Interviewer: An arginine on a loop of our target, a ribosome-associated protein from Acidaminococcaceae, meets two helices of a 90-residue minibinder.

The target sequence is: MKKITIEIDTEYIPAVSLLKLAGVVESGGQASYEIEQGHVTMDGVVLKEKRKKVRPGSTVVLNHEYAIHVTG

The starting binder is: SAYERALERMYEEVFYEIQKALEKFPGTGRLTYLIEVAIEDAVEAKDFKNLRKKMEDAAKPYSGAVQKSVRKLYPIIMRKIRKFFRENGQ

Predicted structure:
Amino acid sequence: MKKITIEIDTEYIPAVSLLKLAGVVESGGQASYEIEQGHVTMDGVVLKEKRKKVRPGSTVVLNHEYAIHVTG
Amino acid sequence: SAYERALERMYEEVFYEIQKALEKFPGTGRLTYLIEVAIEDAVEAKDFKNLRKKMEDAAKPYSGAVQKSVRKLYPIIMRKIRKFFRENGQ
């Protein structure tokens, strides 16, 4: 599984924007689709909210292929 | 609740406009999330005094075209936010 680290300087990043910023989707529409299909987890739990606030310390996984670690 | 669903729809519309407007400019991923966070913070606080400035300041390191797109976004976004509060927030 590929590991990606994204540093943010805000309190959080919305899940759709995180997927786009990490480069694991081509568009916000694709990010929304992946979330809708249940292909995204946050800290081991299926992420159902497209705008879920992802904070430093969390890991978001897409398709069991990418692990995105968010740092502050 | 009906309020929460309406709020989510408003955010989906607003975030769509931001992502659509900036998607055509390479390297604007950071700008996009800075604007999204600024908007959510303003909506949660019901305080929009500094939102235009925060958006414009976040865009300052970018090209004139990006800055112009951000300036055009502000009235579009505020119209959707005001509509939400008019219909759901009193």

How do they fit together?

Designer: That arginine is R51. The binder's first helix reaches it with E8, Y11 and F15, and its second with E40. Elsewhere on the second helix, Y33 lies against target I8, T10, I13 and L21. All these structures and binding outcomes are computed estimates, and none has been measured.

Interviewer: Each round starts from the best design so far, the template. Is the variant with Y11R, E12N and Y33V predicted to bind worse than the start?

Designer: No, they're comparable, so the template stays. Binder R11 still rests against target R51, and N12 adds a hydrogen bond to it. The small V33 keeps only target I13 from the tyrosine's patch, and binder E40 loses its polar contacts. Gains may offset losses, but the contacts don't explain why so much loss costs so little.

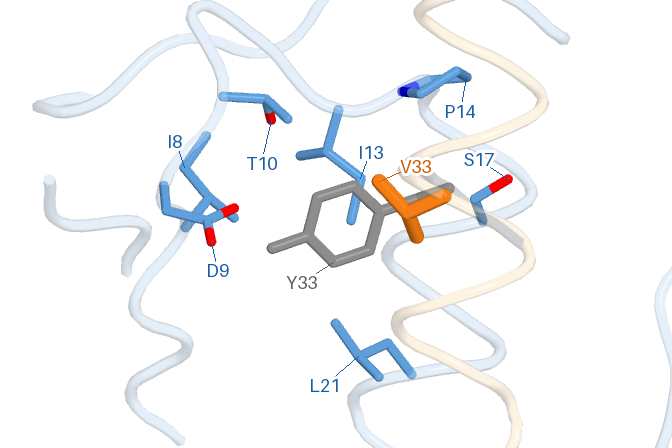
Y33V near target I8, D9, T10, I13 and L21, with the old side chain gray, the new one orange and target residues blue. The close-ups each come from a single predicted structure, whose polar contacts are dashed; some don't hold up in repeat predictions, and the text doesn't count them.

Interviewer: How does E8N with E23S stack up against the template?

Designer: Behind it in predicted binding. On the first helix, E8 forms a salt bridge with target R51, while E23 only grazes target K20, S27 and G28. The variant can't be placed reliably, so lost charge attraction is only a possible cause.

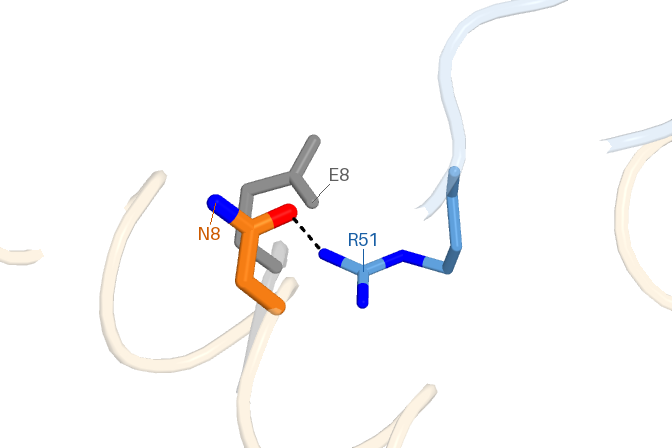
E8N beside target R51.

Interviewer: Predict the consequence of Y11L and E12D for target engagement.

Designer: Probably stronger engagement, and this becomes the template. Binder L11 lies against target R51 as the tyrosine does. Where binder E12 hardly reaches target K50, the shorter D12 forms salt bridges with K50 and R51. Its carboxylate seems better placed for this basic loop, though this round doesn't separate the changes.

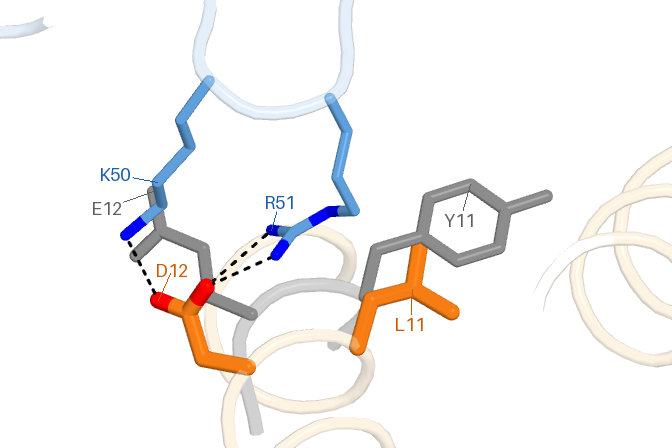
E12D and Y11L beside target K50 and R51.

Interviewer: Is the variant with E8D, L11Y and F15D expected to bind worse?

Designer: No, about the same, and the template stands. Binder D8 pairs with target K50 as well as R51, and Y11 keeps the packing on R51. Binder D15 trades the phenylalanine's contact with target P14 and R51 for a salt bridge to R51. Added charge pairing may compensate for lost packing.

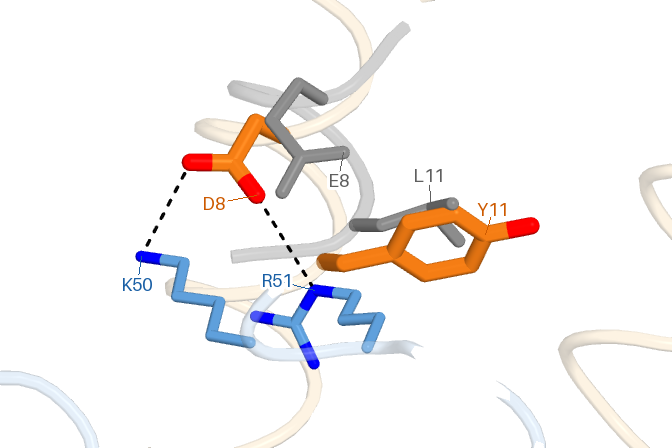
E8D and L11Y with target K50 and R51.

Interviewer: How does the combination of E8Y, G29W and R30M compare?

Designer: Far behind in predicted binding. It removes the charges that pair binder E8 with target R51 and binder R30 with target D9. It also replaces a second-helix glycine near target L21 with a bulky ring. Lost pairing or crowding could be responsible, but there is no dependable model of this complex.

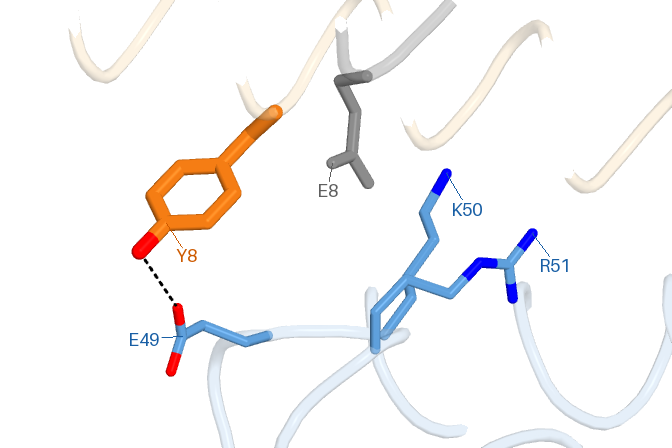
E8Y near target E49, K50 and R51.

Interviewer: What should L11Y alone do to engagement?

Designer: Probably weaken it, so the template keeps leucine. Either side chain sits against target R51, but with tyrosine, binder V37 loses its contact with target T10. The larger ring may shift how the helices sit in this template.

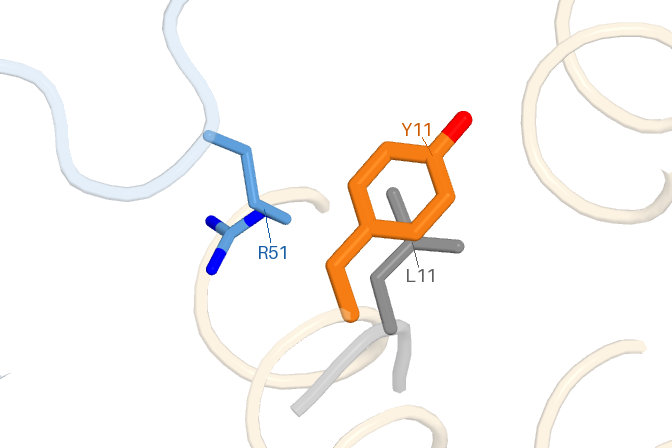
L11Y beside target R51.

Interviewer: Is the E40M variant predicted to bind worse than the template?

Designer: No, far better, and it is carried forward. In the current template, E40 on the second helix only skims target Y12, P14 and R51, whereas methionine packs against them. Binder L11 also gains a backbone hydrogen bond to target R51, and binder F15 reaches target V16. A flexible, nonpolar side chain likely suits this surface of aromatic ring, proline and arginine stem better than a carboxylate, which is costly to strip of water.

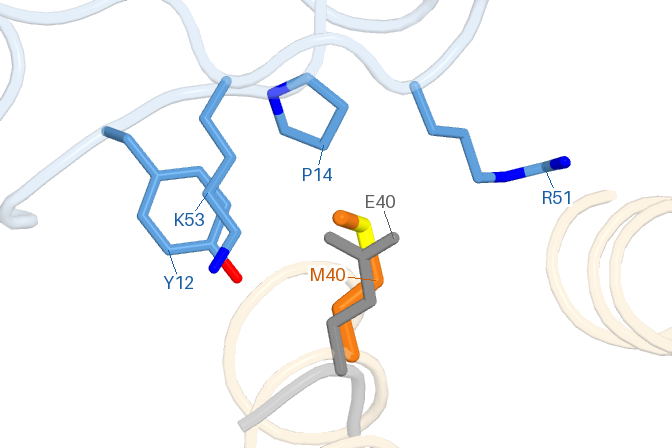
E40M among target Y12, P14, R51 and K53.

Interviewer: Where does a variant with Q19K, R30P and M40E stand?

Designer: Far behind on predicted binding, with no trustworthy placement on the target. M40E undoes the methionine's packing. R30P removes the salt bridge to target D9 and puts proline in a helix, while Q19K brings a positive charge near target K20. Each could plausibly hurt.

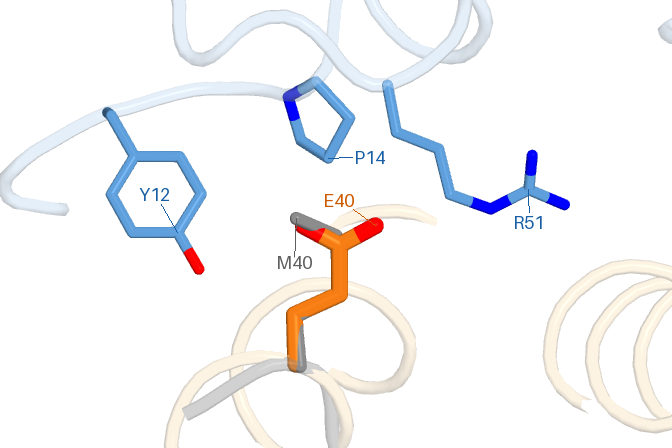
M40E near target Y12, P14 and R51.

Interviewer: Predict the effect of L11Y, Q19D and G29R together.

Designer: Probably stronger engagement, and all three enter the template. Binder Q19 scarcely meets target K20, but D19 forms a salt bridge with it. Binder R29 lays its long side chain on target L21, which glycine hardly reaches, and Y11 keeps the leucine's contacts. Binder Y33 gains a hydrogen bond to target T10, while binder R30 swaps target D9 for the backbone of E7. Since L11Y alone is unfavorable in an earlier template, the gain likely comes from one or both of the others.

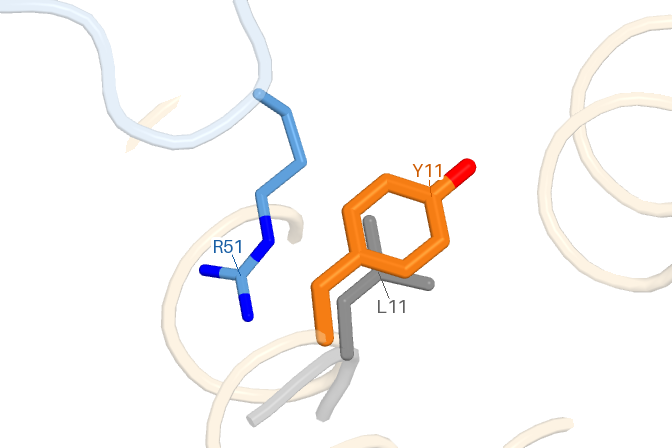
L11Y next to target R51.

Interviewer: Is R29K with D41K expected to bind worse?

Designer: No, it's comparable, and neither change is kept. Binder K29 covers target L21 as arginine does, presumably through its similar hydrocarbon stem. On the second helix, D41 packs and hydrogen-bonds with target Y12, whereas K41 forms a salt bridge with target E11. That may be an even trade.

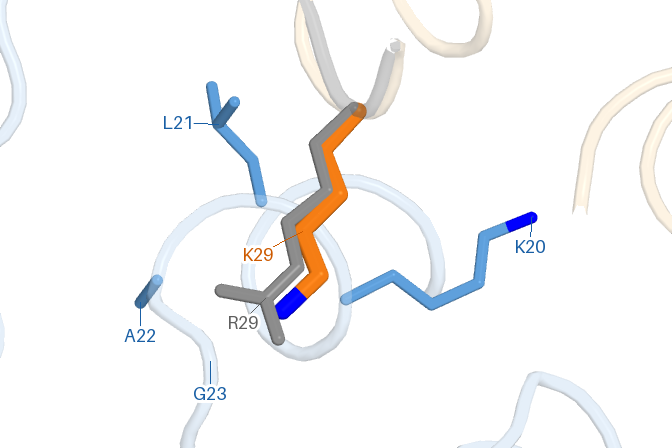
R29K near target K20, L21, A22 and G23.

Interviewer: How does D12H with D19N measure up?

Designer: Far behind the template in modelled binding. Binder H12 gives up the salt bridges to target K50 and R51, and only brushes R51. Binder N19 holds target K20 by a hydrogen bond in place of a salt bridge, and binder E36 loses its pairing with that lysine too. This suggests that largely neutral polar groups can't replace both acids.

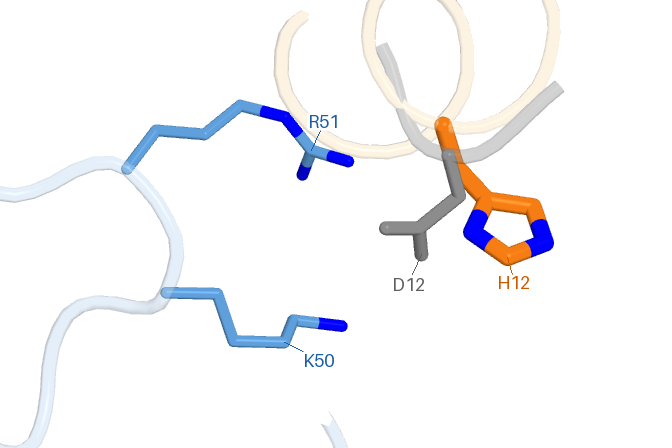
D12H beside target K50 and R51.

Interviewer: What do you predict for F15D and V37Q?

Designer: Probably much weaker engagement. Binder D15 forms a salt bridge with target R51 but loses the ring's packing on V16 and R51. Binder Q37 still meets target T10 and Y12, though with a polar amide replacing a compact nonpolar group, and neighboring contacts loosen. F15D also appears in an earlier variant that comes out level, so I can't blame it alone.

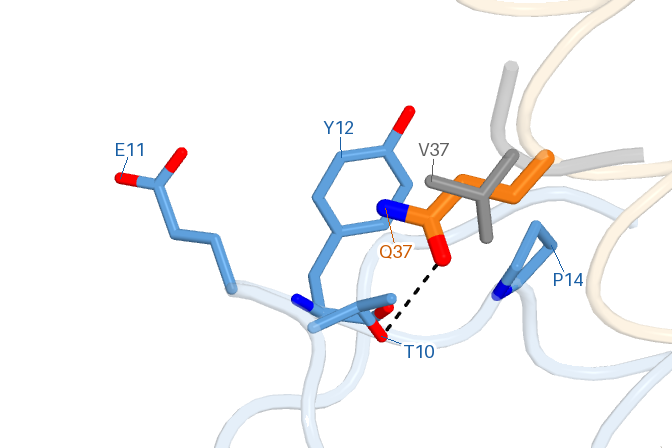
V37Q near target T10, E11, Y12 and P14.

Interviewer: Is the E8S variant predicted to be a worse binder?

Designer: No, it's on a par with the template, which keeps E8. The salt bridge to target R51 gives way to a backbone hydrogen bond. The charge seems dispensable here, perhaps because binder D12 already pairs with that loop.

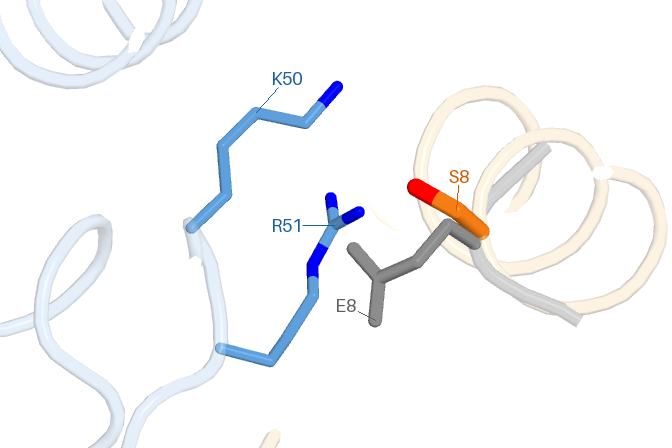
E8S beside target K50 and R51.

Interviewer: How do D12L, R29S and Y33P stack up together?

Designer: Far behind in predicted binding. Binder L12 can't pair with target K50 and R51, and S29 hardly reaches target L21. Binder P33 retains only target I13, losing the tyrosine's broad packing and its hydrogen bonds to target D9 and T10. Proline may also distort the helix, but these effects can't be separated.

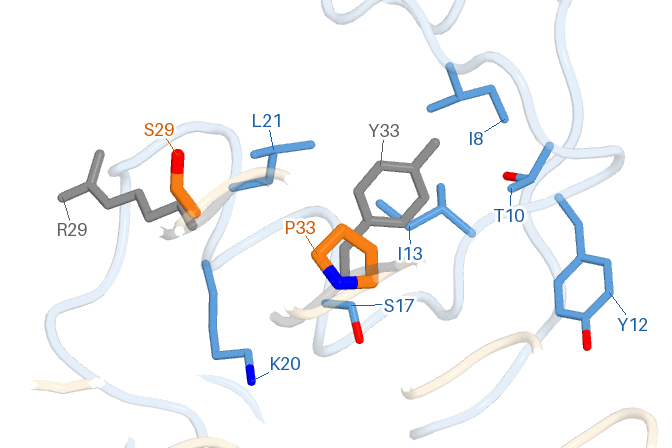
Y33P and R29S near target I8, T10, I13 and L21.

Interviewer: Predict the consequence of Y11I, D12S and D19H.

Designer: Probably much weaker engagement. Binder I11 still leans on target R51 but lacks the backbone hydrogen bond. Binder S12 and H19 hydrogen-bond to target R51 and K20 respectively, where the aspartates form salt bridges. Lost charge is again a likely cause, even though binder E8 picks up target K50.

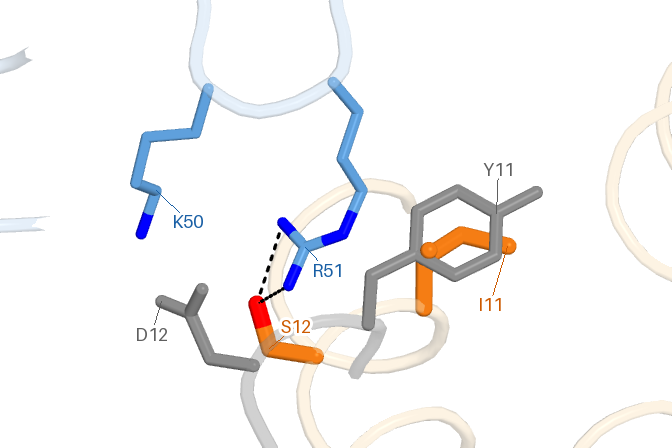
D12S and Y11I beside target K50 and R51.

Interviewer: Is the variant with R5E, E23L and I39V expected to bind worse?

Designer: No, they're about level, so the template is unchanged. Binder positions 5 and 39 have no lasting contact with the target before or after, and L23 only just reaches target E26. These positions probably lie too far from the interface to matter much.

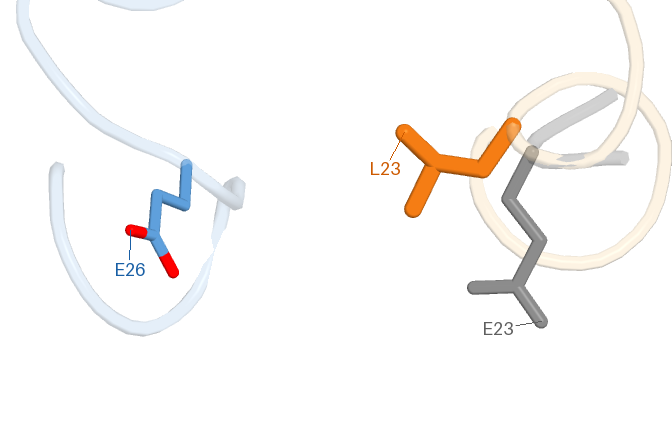
E23L near target E26.

Interviewer: How does the set of E8A, Y11W and D12Q compare?

Designer: Behind the template, as modelled. Binder A8 and Q12 merely graze target R51, with the acids' salt bridges gone. Binder W11 stays against that arginine without the backbone hydrogen bond, and M40 slips off it. A larger ring apparently doesn't make up for the missing acids.

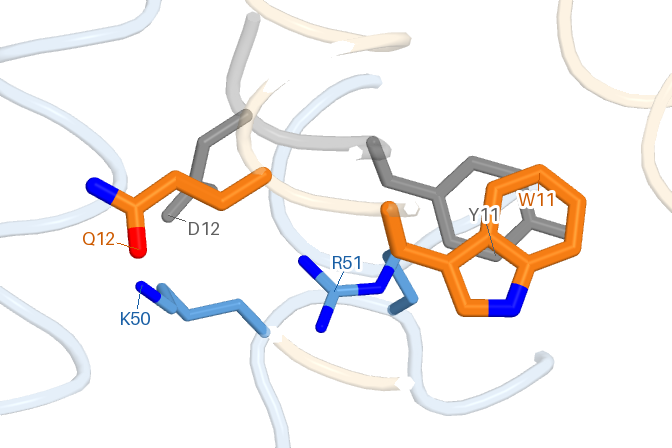
Y11W and D12Q beside target K50 and R51.

Interviewer: What should E8Y, R29L and D41V do to engagement?

Designer: Probably weaken it greatly. Binder Y8 loses the salt bridge to target R51 and only skims E49, while binder V41 loses the hydrogen bond and most contact with target Y12. Binder L29 still covers target L21 and adds K20. Other replacements at 8 and 41 are tolerated, so these particular side chains, or the combination, may be the problem.

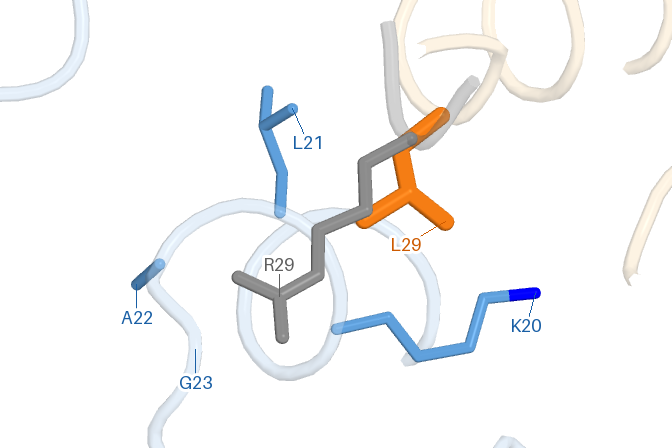
R29L near target K20, L21, A22 and G23.

Interviewer: Which design is best overall?

Designer: The one carrying E12D, Q19D, G29R and E40M, with position 11 back at tyrosine. It is predicted to bind far better than the start, and its interface is modelled with confidence.

Its sequence is: SAYERALERMYDEVFYEIDKALEKFPGTRRLTYLIEVAIMDAVEAKDFKNLRKKMEDAAKPYSGAVQKSVRKLYPIIMRKIRKFFRENGQ

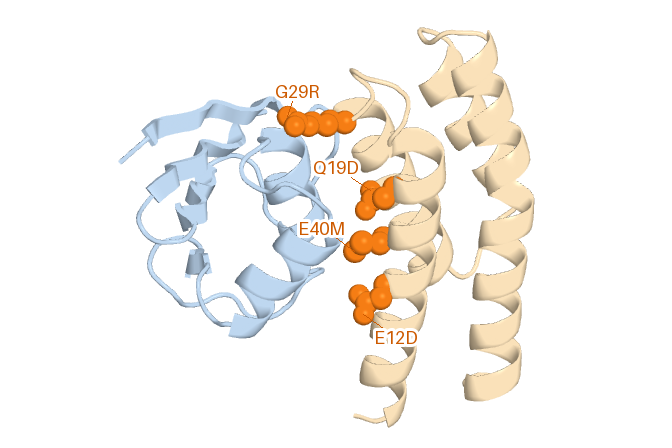
The whole final complex, with the target pale blue, the binder pale orange and side chains that differ from the start as orange spheres.

Interviewer: So what does this target want from a binder?

Designer: The predictions favor nonpolar packing flanked by charge pairs. The clearest single preference is methionine over glutamate at binder position 40, against target Y12, P14 and R51. On the first helix, they favor aspartate at 12 for target K50 and R51, and at 19 for target K20, though that evidence comes from combined changes. Binder positions 11 and 15 supply packing around target R51, with leucine or tyrosine at 11 and phenylalanine at 15.

On the second helix, they favor a long arginine or lysine at 29 over target L21. The best design also keeps Y33 across the patch around target I13, V37 against target T10 and Y12, and a charged residue at 41. Binder position 8 accepts serine as well as an acid.

The predictions argue against returning glutamate to 40 or neutralizing 12 and 19 together. They also disfavor combinations that put proline in the second helix, tyrosine at 8, or polar groups at both 15 and 37.